Interviewer: The target is a MarR family transcriptional regulator from Actinomycetota, with this sequence: MALDAQLTFADHMARFCARRYSYPPMVGRVLGYLAVCDSPAPTIAELSDALLASRSAIANAIATLESVGQVMRTRTAGERMDRISIDITSARGLGMDNAEYEELGALAREGLDVLRDAPPERRAVLSEIAAFTEFLTNRIPALYAEWQKEREVLIAAGEIPASPSEGPSA

The starting binder is a nanobody, numbered sequentially along its chain: QVQLQESGGGLVQAGGSLRLSCAASGYTFIIRVMGWYRQAPGKEREFVAAIRRNGRTYYADSVKGRFTISRDNAKNTVYLQMNSLKPEDTAVYYCAAGSGFMGMLDYWGQGTQVTVSS

Predicted structure:
């Protein structure tokens, strides 16, 4: 009965992910169940039992989620099976990471050096990319700082719980 | 927008090898991960392999040691080298790509048929 509501949510997540991103249904089902299940880090066997799916189907869905940075595997010493958890560190900051835009900008500028003697129209695509990535790398730190201030307000208001690693200062 | 074009599918005997290619075009600078999925008749689409922009690779257990994913950054192209092919590898293989934002897989190719005869 408590598990029934968790499975219903997992199915809604499965439908959302399949519709919006064309994921196989098990991918969104695993992600949704991980978000609401009682264990903070279930094993593949526990997920298989809960979702009534083969261990191979669960493992395959987890590989998708790992490849896109949404879950991670951890292994406790002495255990043969990994434990699976949502990677909140990845979710919190990956969209705001400057390193990838800085790398793309550097690559675009490398290409513009190859085209140093070319007419402007031949340089247009790489010039646009270099300018856009420069704009993003200049703006993303400030946007992330704005989010951190808002997040602190939400934590203080009780709308987001403080994580154990952040302490109670918010 | 991002467009994905697969190539390299075909018929091969068990034990043989095949190399798939997936070329990305359009707004490719937003791609953080590219990979391969496959769908056999009557089965759900399943993960095969993926490679992130930083070069980290991921494989389904059923293909580890036999398949190798790689990337040519200059061409925005991802390759799947498939060795020691088995009849169970017969499927339509789809290329997929995810944007960097939130890690979502939001681009798919049309698919290429791989048939492994016994």
């Amino acid at each position: 009965m408590a598990l029934d509501a968790q499975l219903t949510f997992a199915d809604h997540m499965a439908r959302f992910c399949a519709r919006r991103y064309s994921y196989p249904p098990m991918v969104g089902r695993v992600l949704g169940y991980l978000a609401v299940c009682d264990s903070p880090a279930p094993t593949i066997a526990e997920l298989s039992d809960a979702l009534l799916a083969s261990r191979s189907a669960i493992a395959n869905a987890i590989a998708t989620l790992e490849s896109v940075g949404q879950v991670m595997r951890t292994r406790t010493a002495g255990e043969r099976m990994d434990r699976i958890s949502i990677d909140i560190t990845s979710a919190r900051g990956l969209g705001m990471d400057n390193a990838e835009y800085e790398e793309l900008g550097a690559l675009a500028r490398e290409g513009l050096d190859v085209l140093r003697d070319a007419p402007p129209e031949r340089r247009a695509v790489l010039s646009e990319i270099a300018a856009f990535t420069e704009f993003l790398t200049n703006r993303i730190p400030a946007l992330y700082a704005e989010w951190q201030k808002e997040r602190e307000v939400l934590i203080a208001a009780g709308e987001i719980p403080a994580s154990p690693s952040e302490g109670p200062s918010a | 927008q991002v467009q994905l074009q697969e190539s390299g599918g075909g018929l091969v005997q068990a034990g043989g090898s095949l190399r798939l290619s997936c070329a990305a075009s359009g707004y490719t600078f937003i791609i953080r991960v590219m990979g391969w999925y496959r769908q056999a008749p009557g089965k759900e689409r399943e993960f095969v392999a993926a490679i992130r922009r930083n070069g980290r690779t991921y494989y389904a257990d059923s293909v580890k040691g036999r398949f190798t994913i790689s990337r040519d950054n200059a061409k925005n192209t991802v390759y799947l080298q498939m060795n020691s092919l088995k009849p169970e590898d017969t499927a339509v293989y789809y290329c997929a790509a995810g944007s960097g934002f939130m890690g979502m897989l939001d681009y798919w190719g049309q698919g290429t048929q791989v048939t492994v005869s016994s």

Where do they meet?

Designer: Binder F47, R52 and Y58 face the target helix carrying S67, while M104 and L105 in CDR3 reach target Y21, Y23 and V68. Binder R32 and R53 form salt bridges with target E100. All structures and binding effects here are computed, not measured.

Interviewer: With that design as the template, what does R32Y+R52N+M104F do?

Designer: Predicted stability is about unchanged. The pose shifts, and position 32 trades its salt bridge for contact with target R92. N52 drops the hydrogen bonds to the target backbone at E66 and S67, but F104 adds target Y23 and Q70, which may compensate. The template stays.

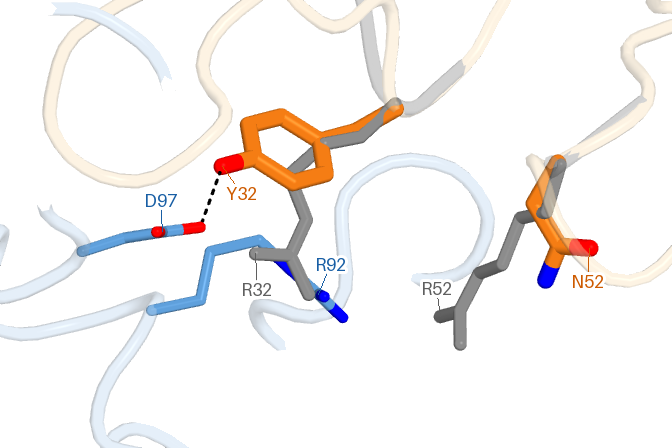
R32Y and R52N near target R92 and D97, with old side chains gray, new ones orange and target residues blue. Throughout, dashed lines are the polar contacts of just the one model drawn; the text follows the consensus of the predictions, so the two can differ.

Interviewer: What about F29L+F101P+D106W?

Designer: It is expected to be a weaker binder, with no reliable pose. In the template, F29 lies against target L104, F101 grazes target G95, and D106 has no steady partner. Losing aromatic surface or constraining CDR3 with proline could be responsible.

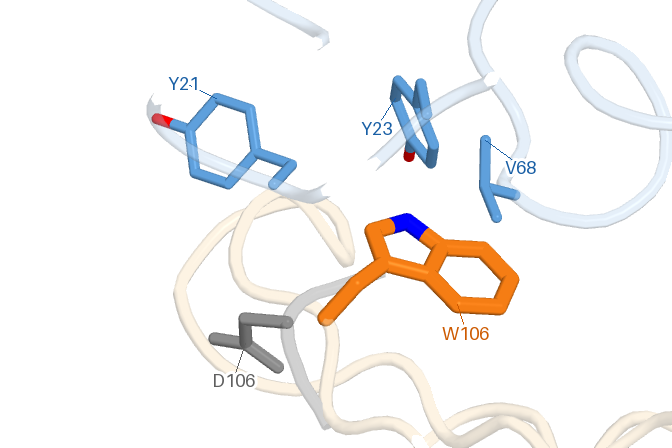
D106W beside target Y21, Y23 and V68.

Interviewer: And R53L+L105N?

Designer: That pair is predicted to destabilize the complex greatly. The pose is uncertain, but leucine cannot keep the salt bridge to target E100, and asparagine puts a small polar group where L105 meets target Y23 and V68.

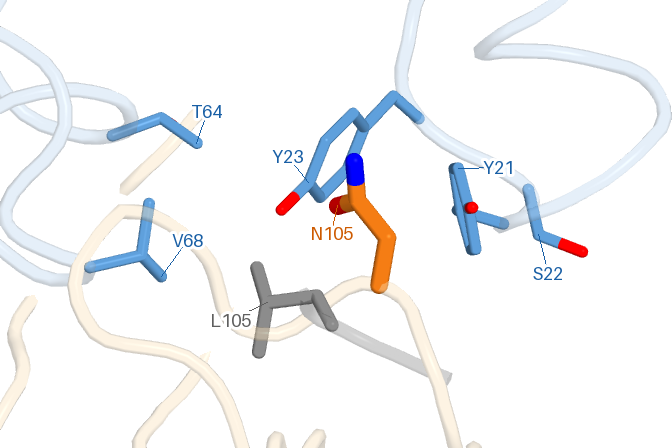
L105N among target Y21, Y23 and V68.

Interviewer: How does R32N+A50Y fare?

Designer: A much weaker binder is expected, again without a dependable pose. N32 gives up the charge facing target E100, and tyrosine adds bulk in CDR2 where alanine just brushes target S67. Crowding is possible, but unproven.

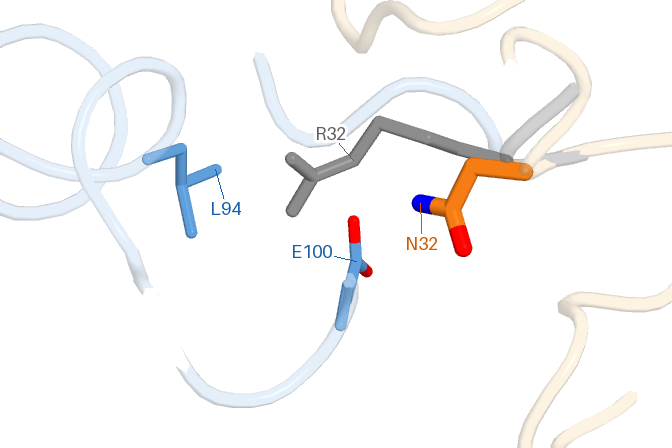
R32N near target L94 and E100.

Interviewer: Suppose the pair is A50Y+L105F.

Designer: This too is predicted to destabilize the complex severely. No trustworthy pose emerges. Both side chains grow, one facing target S67 and the other target Y23 and V68, so the rings may not fit this arrangement.

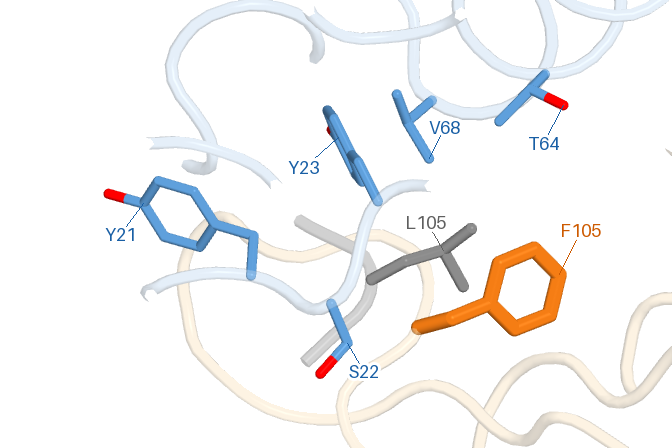
L105F near target Y21, Y23 and V68.

Interviewer: What happens with F29M+R32H?

Designer: Expected binding is much the same. Flexible M29 keeps target L104 and adds L107, while H32 loses the salt bridge and only skims target D97. That bridge seems dispensable here. The template is unchanged.

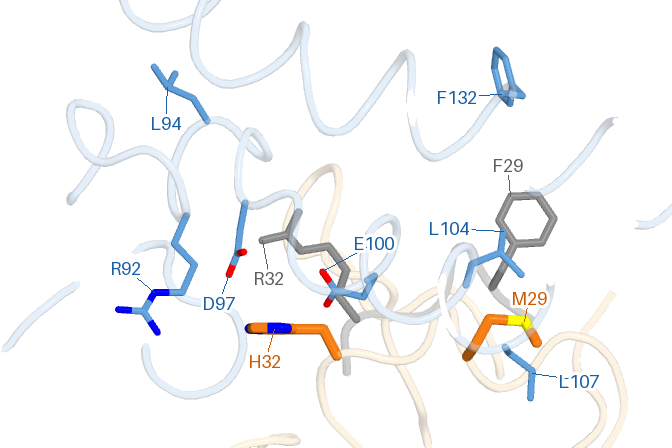
F29M and R32H with target D97, E100, L104 and L107.

Interviewer: Next is A50V+G103K+L105A.

Designer: It is expected to be a far weaker binder, and its placement is unresolved. Alanine removes most of the side chain touching target Y23 and V68, while lysine adds bulk and charge nearby. Valine also enlarges the position facing target S67.

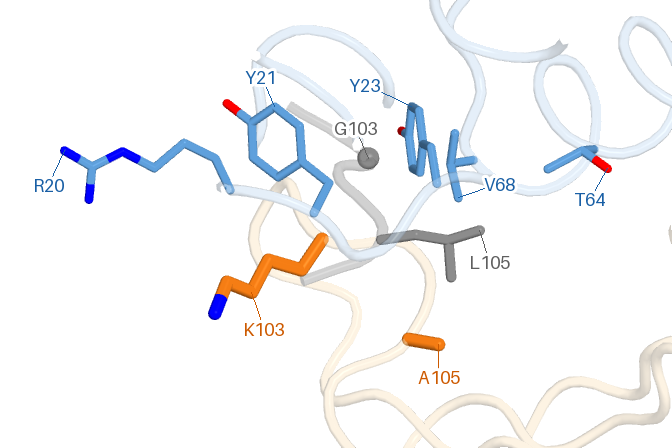
L105A and G103K near target R20, Y21, Y23 and V68.

Interviewer: And R32S+V33G+R53S?

Designer: The prediction is a destabilized complex, with no convincing pose. Both arginines facing target E100 disappear, along with the valine's light contact with target S67 and V68. Together, these may strip away too much interface.

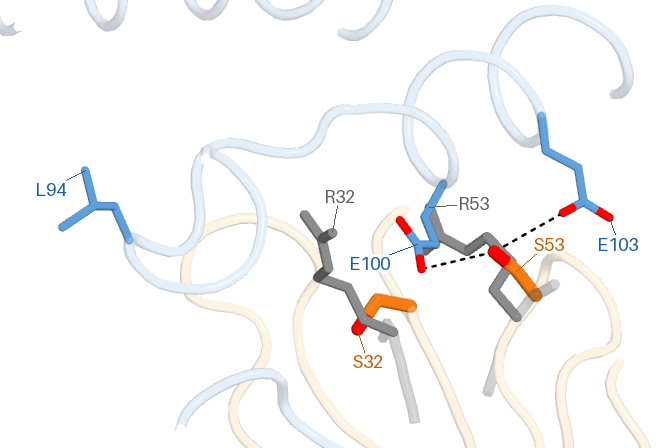
R32S and R53S near target E100 and E103.

Interviewer: What does R32K+Y58F+G98F give?

Designer: It is predicted to stabilize the complex and becomes the template. In CDR3, F98 reaches target V68, where glycine had no steady contact. F58 stays against target E66 and S67 without its hydroxyl, and K32 has only a light touch on target D97 and E100 in place of the salt bridge. The new hydrophobic contact plausibly helps, though no mutation is isolated.

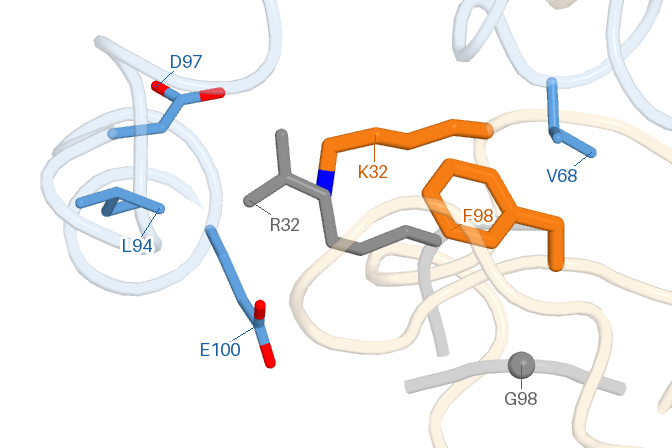
R32K and G98F with target V68, D97 and E100.

Interviewer: On that template, what about T57L+L105R+D106L?

Designer: A stronger binder is expected, and all three carry forward. D106 only rested against target Y21, whereas L106 makes a backbone-to-backbone hydrogen bond with it and covers target Y23. R105 moves from target Y23 and V68 to Y21, despite the like charge of target R20 nearby. Framework E44 and W108 gain hydrogen bonds to the target backbone at M26 and S22, while L57 has no steady partner. L106 may be taking over the hydrophobic role of L105.

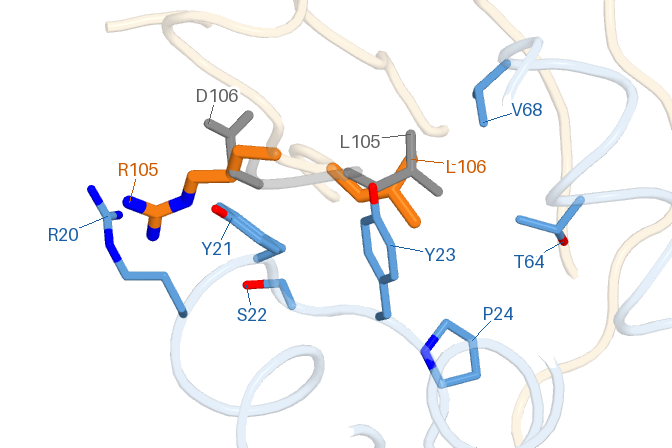
D106L and L105R along target R20, Y21, S22 and Y23.

Interviewer: How about F29Y+V33Y+F58Y?

Designer: These are predicted to destabilize the complex. Y29 reaches target L104 and L107, and Y33 hydrogen-bonds to target S67. However, position 58 and binder R52 both lose their hold on target E66, and binder F98 leaves target Y23. Those losses may outweigh the gains.

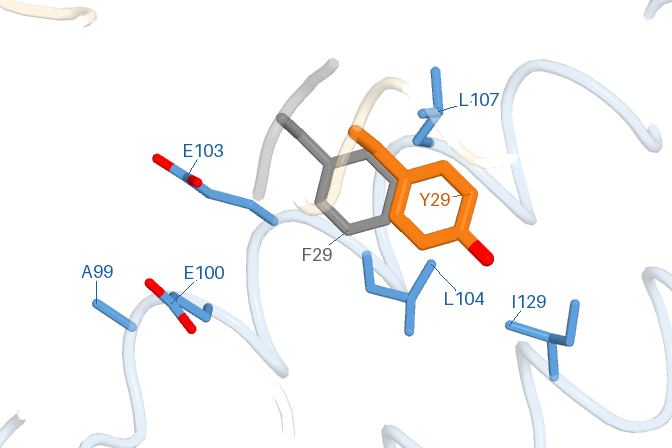
F29Y near target E103, L104 and L107.

Interviewer: And V33I+R52Q+L106I?

Designer: Predicted stability holds level, so the template stays. I33 still meets target V68, and Q52 keeps the hydrogen bond to the target backbone at S67, though not at E66. I106 preserves the backbone bond to target Y21 and the contact with Y23, suggesting that either aliphatic shape fits.

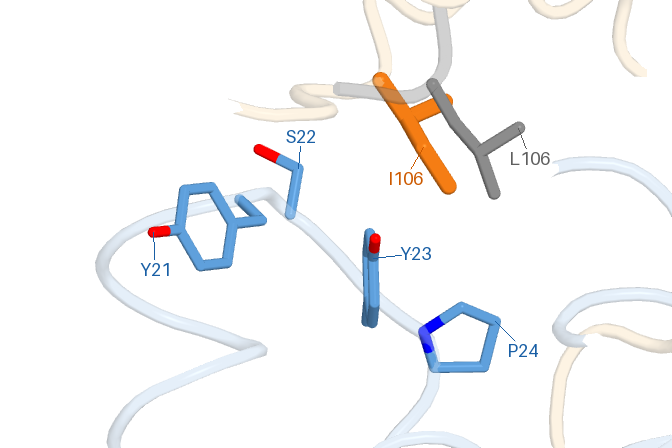
L106I beside target Y21, S22 and Y23.

Interviewer: What comes of I30Q+F58V+L106Y?

Designer: It is expected to be a weaker binder. Q30 loosens the contact with target E100, and the smaller V58 loses target E66. Y106 keeps its backbone bond and spreads to target T64 and V68, but binder E44 loses target P24, P25 and M26. More contact at one position may cost contact elsewhere.

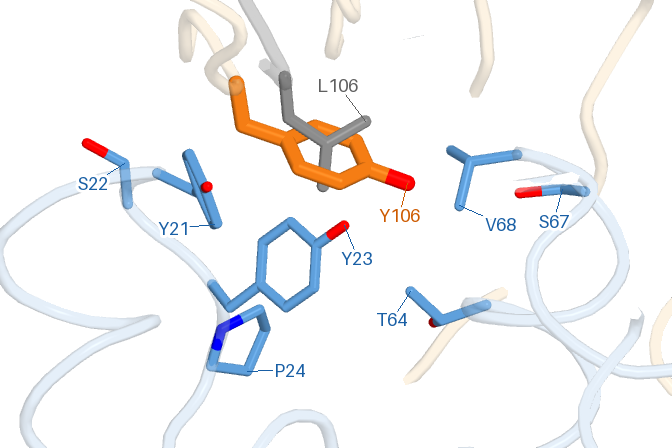
L106Y among target Y21, Y23, T64 and V68.

Interviewer: What about I30L+A50Y+F58E?

Designer: A destabilized complex is predicted. L30 moves from target E100 to L104, and Y50 sits against target S67, so tyrosine can be accommodated there. But E58 loses the ring's contacts with target E66 and S67, perhaps repelled by E66. Binder F47 also loses target S67 and its backbone hydrogen bond to target N60.

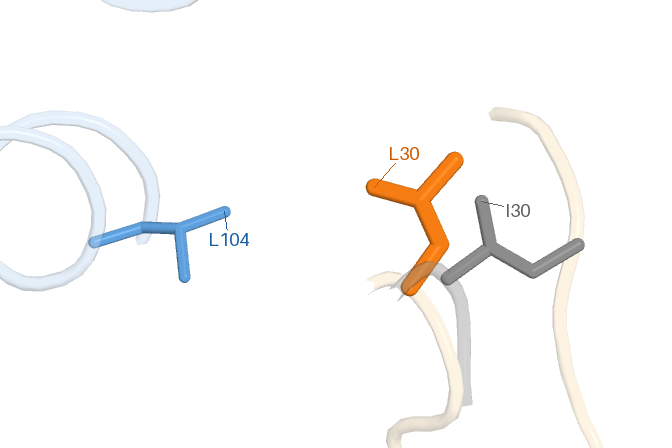
I30L beside target L104.

Interviewer: And S99T+G103D?

Designer: This pair is predicted to stabilize the complex and enters the template. Neither CDR3 position steadily touches the target before or after, so direct contacts don't explain it. Elsewhere, binder F29 gains target I129 and Y37 settles against target T64, while F98 and W108 lose target Y23 and P24, respectively. A change in loop shape is one possibility.

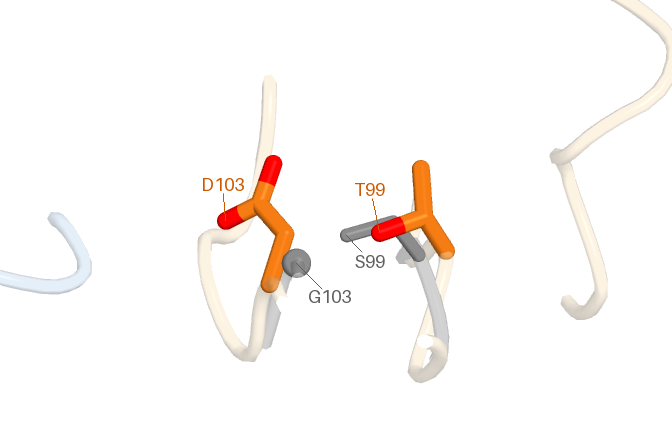
S99T and G103D, with no target residue close enough to draw.

Interviewer: What does N54D+L106D do?

Designer: It is expected to be a much weaker binder, with no credible pose. N54 had no steady partner, whereas L106 lay against target Y23 and bonded to the backbone of Y21. Aspartate, the starting residue at 106, probably suits that spot poorly now that L105 is gone, although D54 may contribute.

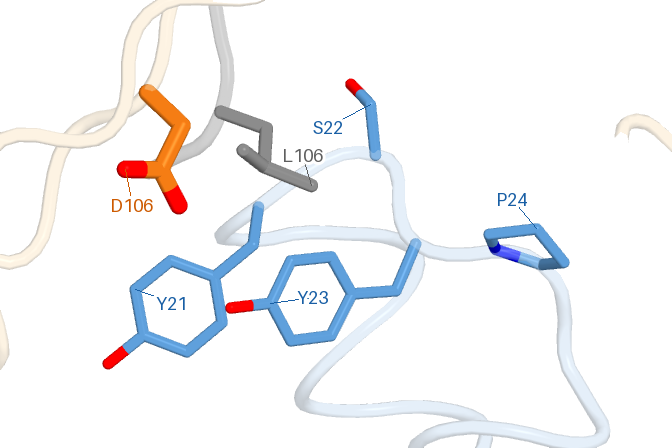
L106D near target Y21, S22 and Y23.

Interviewer: How does I31P+K32L compare?

Designer: Predicted binding is essentially unchanged, and the template stays. Position 31 still has no steady partner, and leucine meets target E100 as lysine did. Binder R52 gains a salt bridge to E100 while losing its bond to target E66, which may cover for the missing charge.

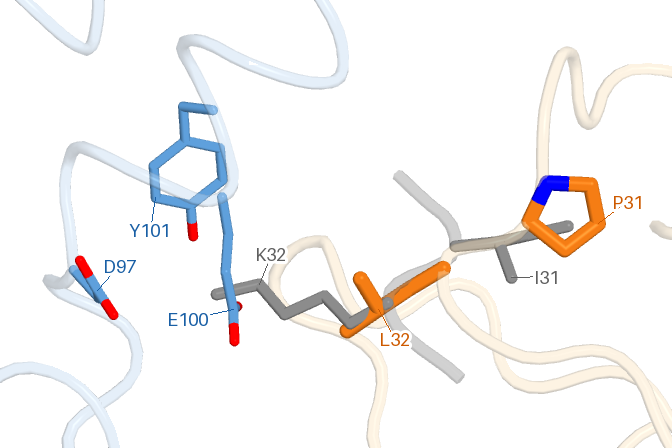
K32L and I31P near target D97, E100 and Y101.

Interviewer: And F29Y+F58L+F98K?

Designer: The combination is predicted to destabilize the complex. The pose shifts, with Y29 keeping target L104 but losing I129, and L58 trading target E66 for A63. K98 still reaches target V68. Binder K32 and R53 gain salt bridges to target D97 and E103, which apparently fail to offset F47 and R52 losing target S67, and F101 losing target L136.

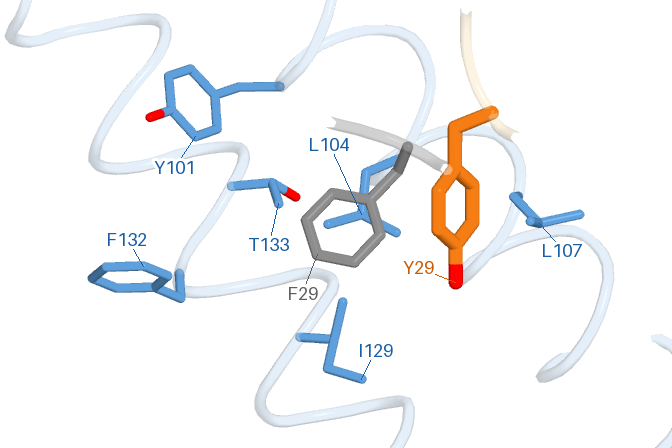
F29Y near target L104, L107 and I129.

Interviewer: Which design comes out best?

Designer: The template carrying R32K+T57L+Y58F+G98F+S99T+G103D+L105R+D106L. It is expected to be a far stronger binder than the start, and its interface is confidently predicted.

Its sequence is: QVQLQESGGGLVQAGGSLRLSCAASGYTFIIKVMGWYRQAPGKEREFVAAIRRNGRLFYADSVKGRFTISRDNAKNTVYLQMNSLKPEDTAVYYCAAFTGFMDMRLYWGQGTQVTVSS

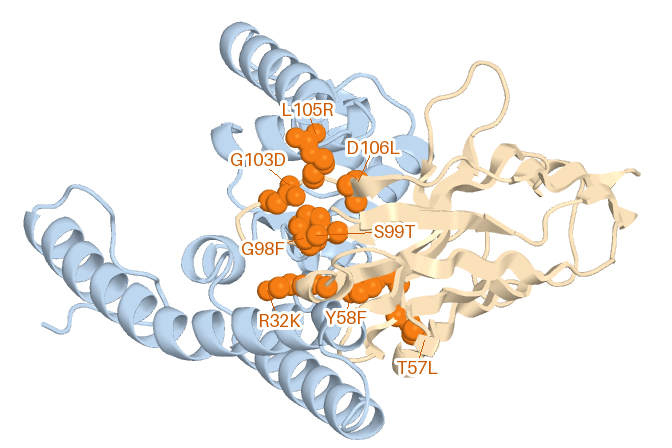
The whole final complex, with the target pale blue, the binder pale orange and side chains that differ from the start as orange spheres.

Interviewer: So what does this target want from a binder?

Designer: Every round combines mutations, so the lessons for single positions are inferences. The predictions favor a binder lying along the target backbone from R20 to Y23, hydrogen-bonded through M104, R105, L106 and W108. Leucine or isoleucine at binder 106 suits target Y23, and arginine at 105 is accepted alongside it.

They also favor phenylalanine at binder 58 against target E66 and S67, at 98 against target V68, and at 29 against target L104 and I129. Binder F101 meets target Y101 and L136, while framework Y37, E44 and F47 hold target T64, M26 and N60. Binder 32 and 52 can do without a positive charge, and extra salt bridges don't guarantee a gain.

The predictions disfavor smaller or acidic side chains at binder 58, a return to aspartate at 106, and replacing L105 with no hydrophobic residue next door at 106. Enlarging A50, replacing R53 and putting tyrosine at 29 appear only in designs expected to bind more weakly, so those are best treated with caution.